Engineer: How does a binder cover a surface where greasy side chains sit among lysines, arginines and exposed backbone? That is the problem at this site on the ArnR1-like winged helix-turn-helix domain-containing protein from Thermoplasmata, and the candidate is a 77-residue minibinder.

The target sequence, possibly a single domain of the protein, is: MEEGFILSNKFRRAVFTEIVAGEHNVGRISKKHHIPLAIAEKTIKELVGAGIVKEENNRYTLTPDGEKVADKIRNQEL

The starting binder is: SDFEEIQLKFFEYLNRLNSGIVKKFASDVLALMRRKGISESVLRRVAELKARARRARTNDEYQDIMNEIYKAAEAAQ

Co-folded model of the target and the binder:
Amino acid sequence: MEEGFILSNKFRRAVFTEIVAGEHNVGRISKKHHIPLAIAEKTIKELVGAGIVKEENNRYTLTPDGEKVADKIRNQEL
Amino acid sequence: SDFEEIQLKFFEYLNRLNSGIVKKFASDVLALMRRKGISESVLRRVAELKARARRARTNDEYQDIMNEIYKAAEAAQ
């Protein structure tokens, strides 16, 4: 469910991948991936709403469910 | 503002992308930018992106094109 939600959308893939890699700042993600800030912010809030990312003072980290989703995505190579 | 309208259309269209929706977004952006007298190079860029939407076949391609159109409009504001 959640892996399809991420894999089906290029913006969600990019943002989630950066969070998995240890990036916690949406502004840096926006600049690195050349995604306008408004789009990156909407995207990361979608991940928060799905319960796979959490926010504390504009710092975004994986939840335990987010860590499980990251593992599933790594294992879904066909 | 015209850019605020572009932002609203972008987020509305992003939920259900296909070639027709991407072309419609490009056309809406072109119409707004022509009214503002934006440089010919920017208008040509958006027109090229509209043409690319005809060849696109995947959601990733549609999102790439949408992102580039948005960025061109944003830079012109």

Analyst: Every structure and every verdict on binding here is computed, not measured. In the starting model, the binder's first and fourth helices meet a nonpolar patch formed by target Phe11, Pro36 and Ile39. The fourth also reaches target Lys10, Arg13 and nearby backbone. Each trial is compared with the working design, meaning the best one so far.

Engineer: What does N67Y do? Binder Asn67 rests against target Phe11 and hydrogen bonds to the backbone of target His34.

Analyst: It is predicted to bind worse. The model cannot place this variant reliably, so its new contacts are unknown. A tyrosine ring may be too bulky for the space beside target Phe11.

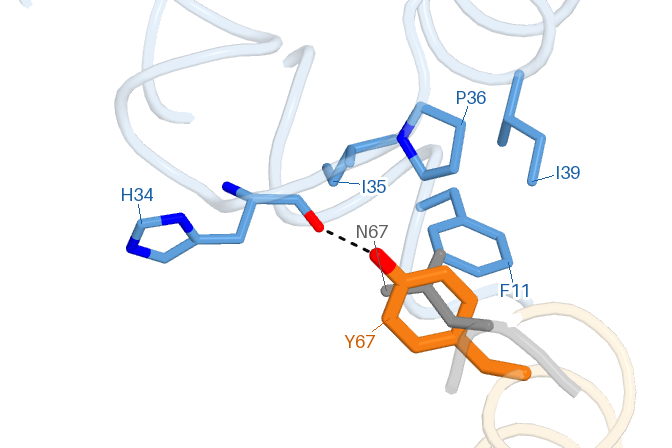
N67Y, with the old side chain in gray, the new one in orange, and target Phe11, His34, Ile35, Pro36 and Ile39 in blue. These views use one predicted model apiece and draw its polar contacts as dashes; a bond that most other predictions lack is treated as absent in the text.

Engineer: Binder Glu74, on the fourth helix, only grazes target Pro36. What about E74W?

Analyst: Predicted affinity is far lower, and no dependable complex emerges. Tryptophan can stack against proline, but this edge of the interface may have no room for it, or may favor a charged group.

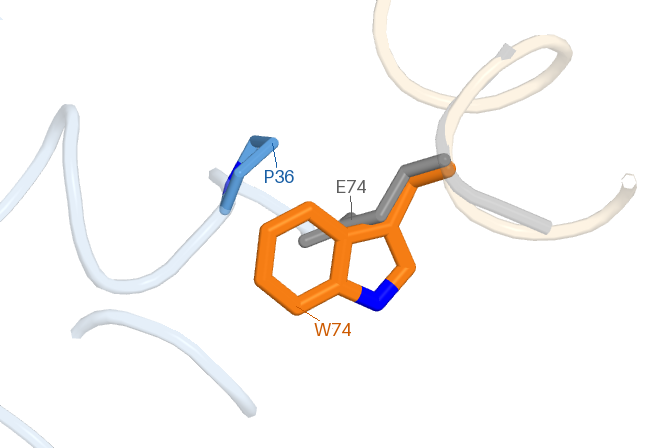
E74W overlaid on the working design's pose, beside target Pro36.

Engineer: And E74M, replacing that same lightly touching glutamate?

Analyst: This scores far below the working design too, with its placement uncertain. Since flexible methionine also fares poorly, losing the glutamate is a likelier explanation than shape. Its negative charge may suit this basic site or stabilize the binder's helix.

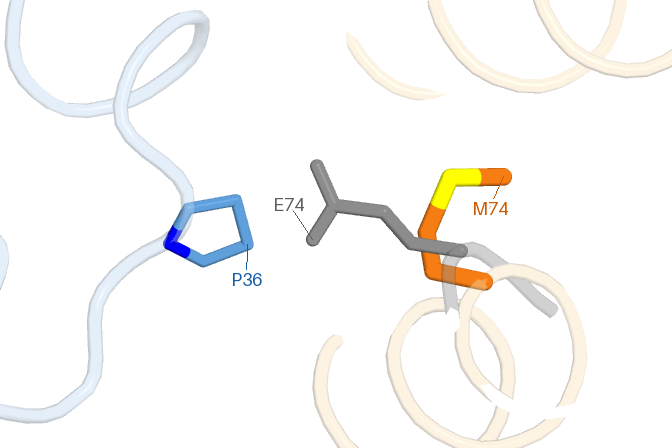
E74M with target Pro36.

Engineer: On the first helix, binder Phe11 lies against target Ile39 and Lys42. How does F11L fare?

Analyst: It is less likely to bind, by the model, and its binding geometry is unresolved. Leucine keeps the hydrophobic character, but perhaps cannot cover those side chains as a flat ring does.

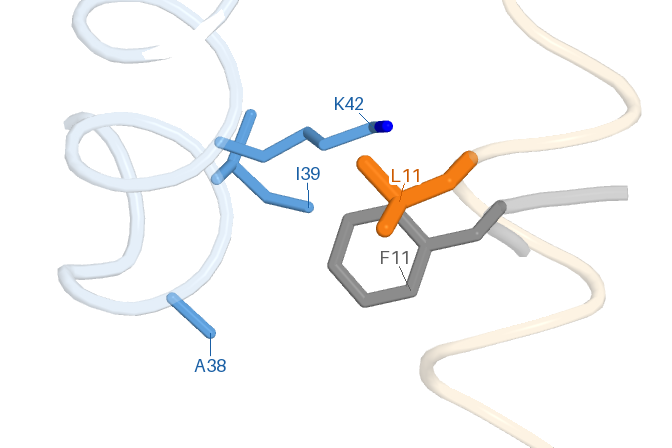
F11L with target Ala38, Ile39 and Lys42.

Engineer: What if F11D puts an acid in place of that ring, next to target Ile39 and Lys42?

Analyst: Predicted affinity is lower. There is no trustworthy structure to show a salt bridge with the lysine. Any such attraction probably fails to repay the loss of nonpolar contact.

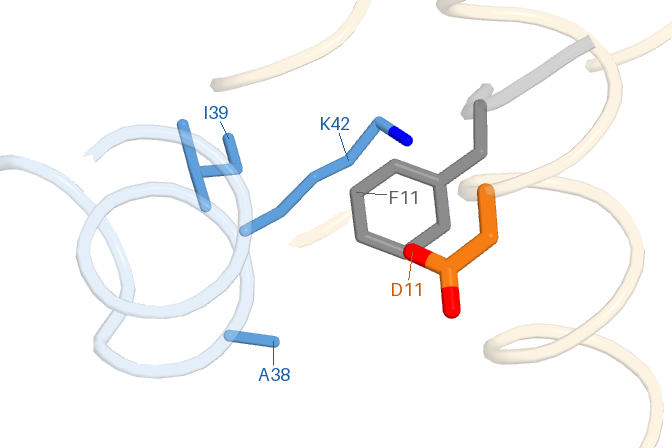
F11D with target Ala38, Ile39 and Lys42.

Engineer: Binder Asp60, on the fourth helix, touches target Lys10 and forms a salt bridge with target Arg13. What happens with D60A?

Analyst: The mutation is predicted to be severely damaging, and the binder's position becomes unclear. Alanine cannot pair with arginine, which suggests that the salt bridge helps anchor this end of the helix.

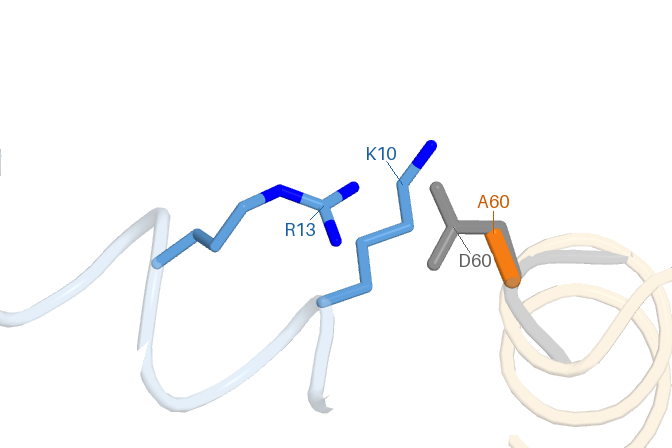
D60A overlaid on the working design's pose, with target Lys10 and Arg13.

Engineer: A turn along, binder Asp64 leans on target Lys10 and pairs with its charge. What does D64Y give?

Analyst: A design predicted to bind far worse, with no settled arrangement on the target. Tyrosine could lie along the lysine's carbon chain, but the negative charge is probably what matters here.

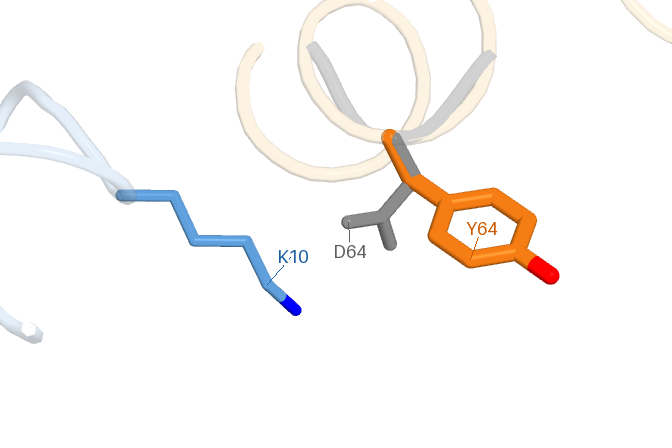
D64Y overlaid on the working design's pose, with target Lys10.

Engineer: Binder Asn15 sits in a loop and has no consistent contact with the target. What about N15D?

Analyst: It is predicted to bind better and becomes the working design. The aspartate has no regular partner in this model either, so contacts do not explain the gain. Longer-range attraction to the basic site is one possibility.

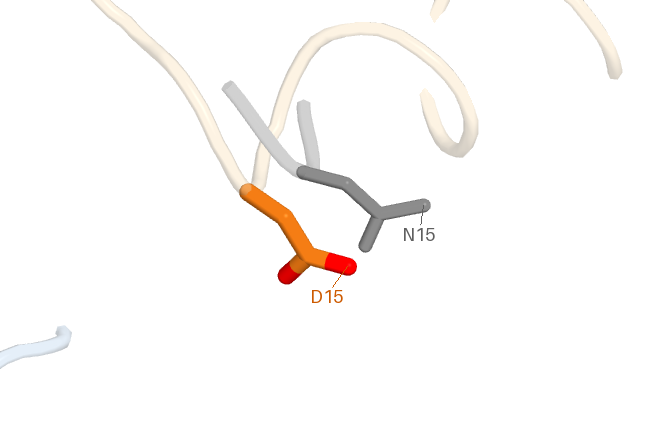
N15D, with no target residue near enough to draw.

Engineer: Binder Leu43, on the third helix, also lacks a lasting target contact. How does L43R do?

Analyst: It is far less likely to bind, by the model, which offers no reliable complex to explain why. Arginine might disturb the binder's own packing, or add unwelcome positive charge.

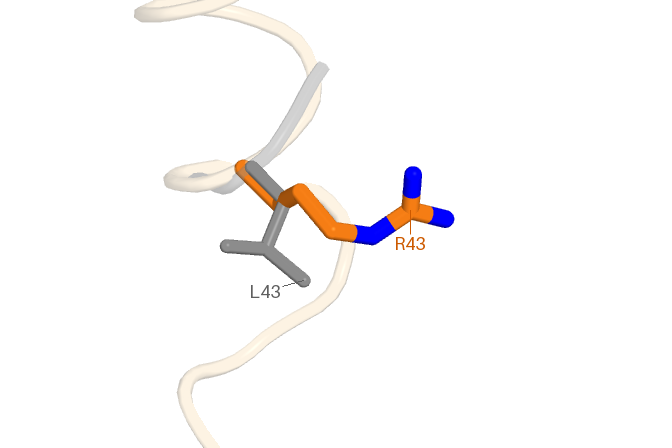
L43R overlaid on the working design's pose, with no target residue in range.

Engineer: What of V42A next door, where binder Val42 likewise has no regular target partner?

Analyst: That scores above the working design and is carried forward with N15D. Alanine makes no persistent target contact either. The effect may be indirect, perhaps because alanine favors a helix more than branched valine does.

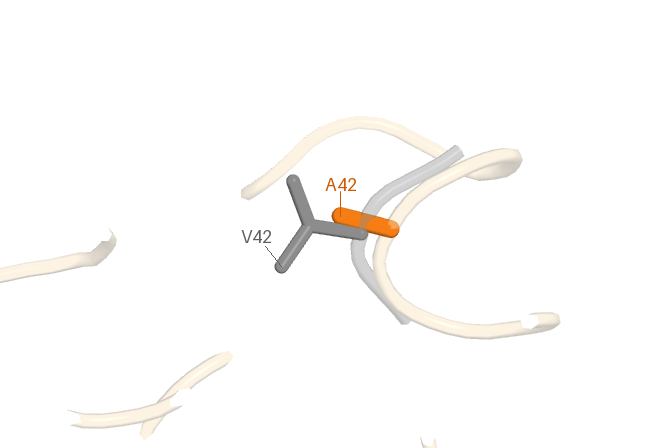
V42A, with no target residue close enough to show.

Engineer: Binder Leu14, on the first helix, presses against target Phe11. What does L14I change?

Analyst: Predicted affinity is higher, so the mutation stays. Isoleucine still meets target Phe11. Elsewhere, binder Asp15 gains a hydrogen bond to target Asn9, and binder Lys71 settles against target His34. The different branching may subtly adjust how the binder sits.

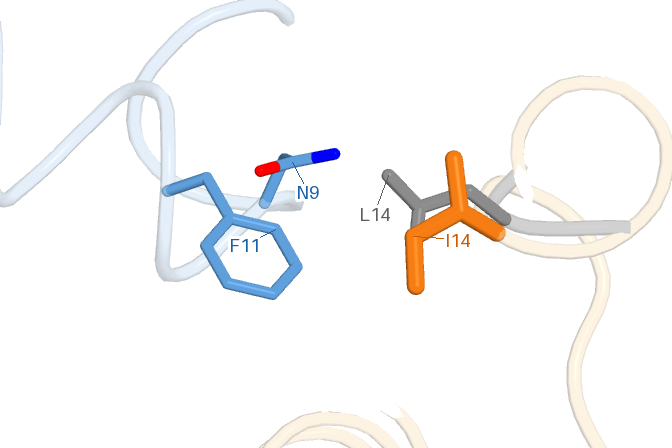
L14I with target Asn9 and Phe11.

Engineer: F11Y adds a hydroxyl to the binder ring that covers target Ile39 and Lys42. What is the result?

Analyst: It is predicted to bind far worse, and its contacts cannot be assigned with confidence. Being aromatic is apparently not enough. The hydroxyl may crowd the target or be buried without a partner.

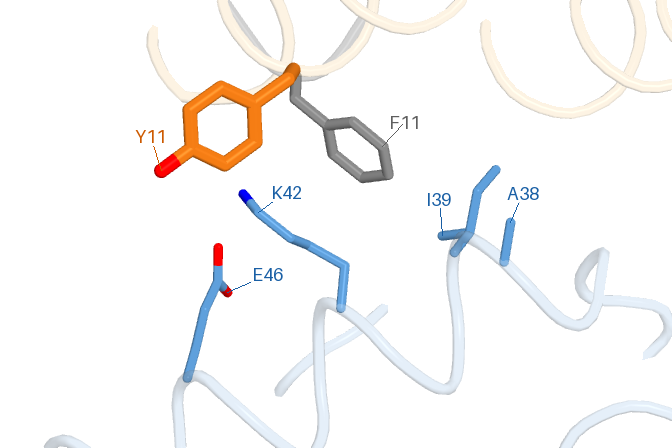
F11Y overlaid on the working design's pose, with target Ala38, Ile39, Lys42 and Glu46.

Engineer: Binder Lys71, on the fourth helix, lies along target His34 and Pro36 and hydrogen bonds to the histidine's backbone. What about K71N?

Analyst: The variant scores far below the working design and has no well-defined docking. Asparagine can donate a hydrogen bond, but is probably too short to reach the same backbone.

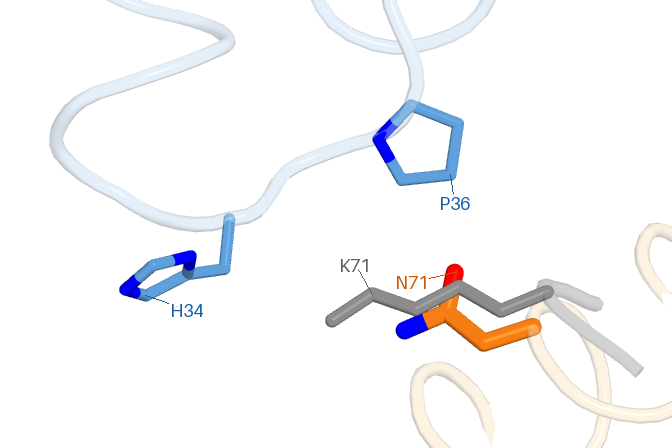
K71N with target His34 and Pro36.

Engineer: And K71H, putting a ring where that lysine meets target His34 and Pro36?

Analyst: Predicted affinity is again far lower, with the geometry in doubt. Both replacements lack lysine's reach and dependable positive charge, so either property could be what this position needs.

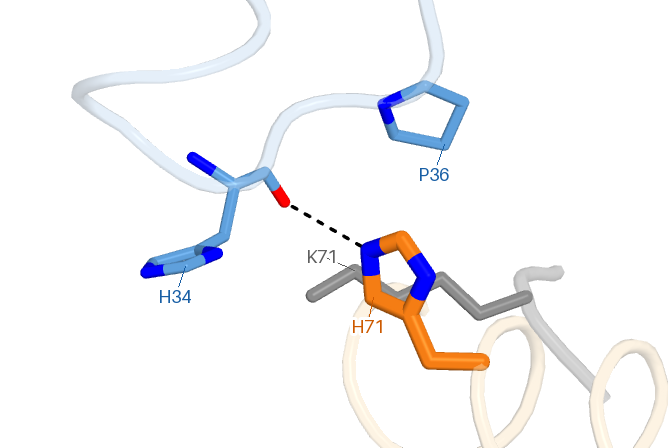
K71H with target His34 and Pro36.

Engineer: Binder Phe10, on the first helix, spans target Phe11 and Ile39. How does F10A turn out?

Analyst: It is predicted to be highly damaging. No credible bound structure is available, but removing the ring would plausibly leave a hollow in the nonpolar center of the interface.

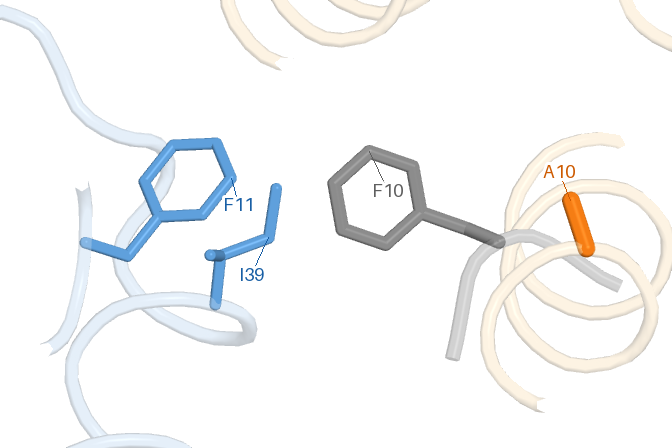
F10A overlaid on the working design's pose, with target Phe11 and Ile39.

Engineer: What about F10R, exchanging the same ring over target Phe11 and Ile39 for a long, charged side chain?

Analyst: By the model, it is far less likely to bind, and its orientation is uncertain. Size alone does not seem to replace phenylalanine, and burying a charge against that patch would be costly.

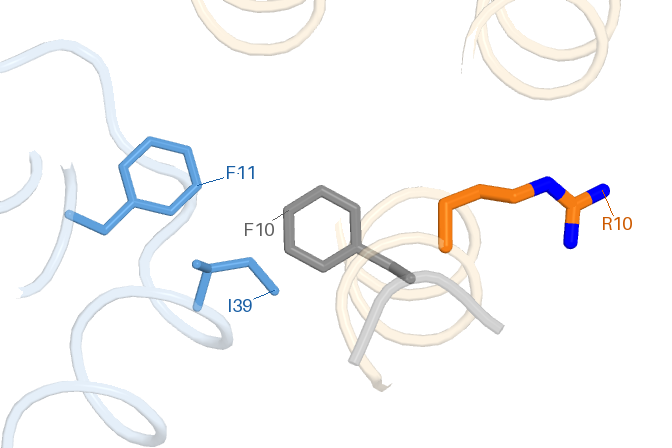
F10R with target Phe11 and Ile39.

Engineer: Binder Asn67 still touches target Phe11 and bonds to the backbone of target His34. What does N67L do?

Analyst: It is predicted to bind far better and joins the working design. Leucine gives up the hydrogen bond but contacts both target Phe11 and Pro36. Binder Gln63 gains a hydrogen bond to the backbone of target Ser8 while losing touch with target Asn9, and binder Lys71 no longer nestles against target His34. Leucine probably fills a nonpolar space for which asparagine is too polar and tyrosine too large.

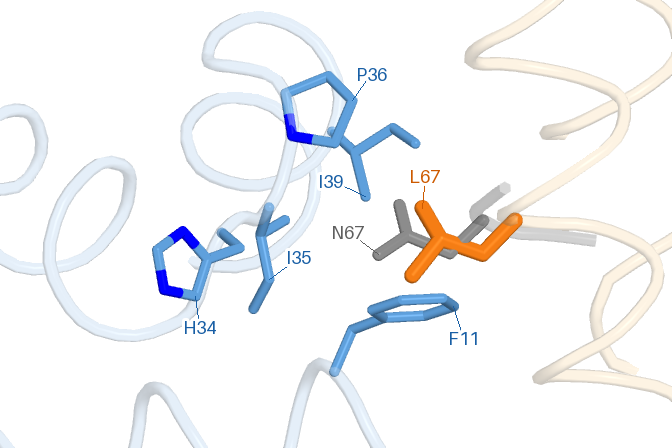
N67L with target Phe11, His34, Ile35, Pro36 and Ile39.

Engineer: With binder Leu67 now against target Phe11 and Pro36, what follows from L67A?

Analyst: It scores below the working design. Alanine keeps the contact with target Phe11 but loses target Pro36, while binder Gln63 picks up contact with that phenylalanine. A methyl group seems too small to span the space.

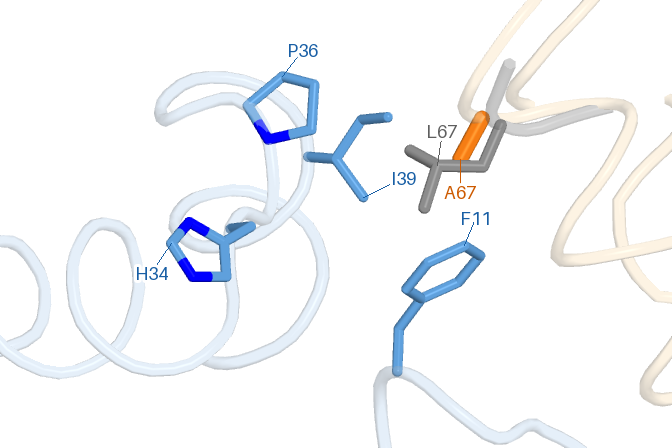
L67A with target Phe11, His34, Pro36 and Ile39.

Engineer: How does F11I fare, at the binder ring resting on target Ile39 and Lys42?

Analyst: Predicted affinity is far lower. Isoleucine retains target Lys42 but loses target Ile39. Taken with the leucine, aspartate and tyrosine trials, this suggests that a flat, wholly nonpolar ring best covers both.

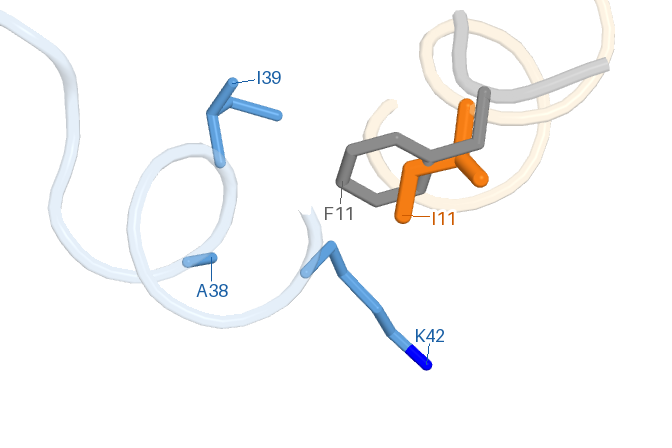
F11I with target Ala38, Ile39 and Lys42.

Engineer: Which design is best overall?

Analyst: The one carrying L14I/N15D/V42A/N67L, which is predicted to bind far better than the start and has a confidently modelled interface.

Its sequence is: SDFEEIQLKFFEYIDRLNSGIVKKFASDVLALMRRKGISESALRRVAELKARARRARTNDEYQDIMLEIYKAAEAAQ

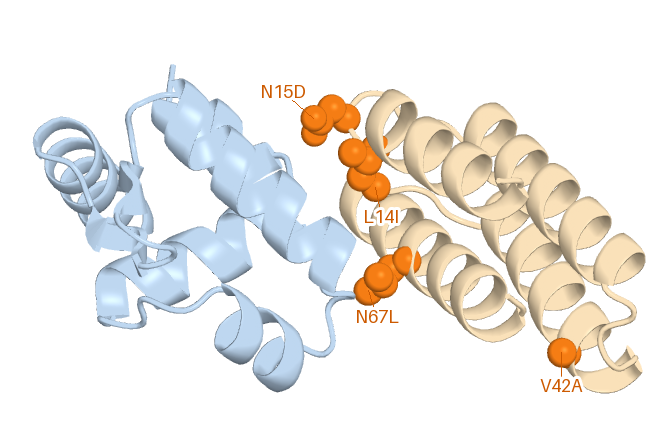
The whole final complex, with the target in pale blue, the binder in pale orange, and side chains that differ from the start as orange spheres.

Engineer: So what does this target want from a binder?

Analyst: The predictions favor a closely fitted nonpolar center. Binder Phe10 covers target Phe11 and Ile39, binder Phe11 covers target Ile39 and Lys42, and binder Ile14 meets target Phe11. Binder position 67 does best with a medium aliphatic side chain, leucine, reaching target Phe11 and Pro36.

Around that center, they favor acids facing the target's bases: binder Asp60 with target Arg13, and binder Asp64 with target Lys10. In the final model, binder Asp15 also pairs with target Arg12 and bonds to target Asn9, although it lies near the like charge of target Glu46. Binder Lys71 is preferred for reaching the backbone of target His34, and binder Glu74 is worth keeping despite its slight contact. Binder Asn59 and Gln63 bond to target backbone, and binder Tyr70 covers target Pro36 and Ile39, but no trial tests them.

The predictions argue against trading the fourth helix's acids for uncharged side chains, replacing either interface phenylalanine even with a close relative, shortening binder Lys71, or putting arginine at binder position 43. At binder position 67, they disfavor both a bulky tyrosine and trimming the leucine to alanine.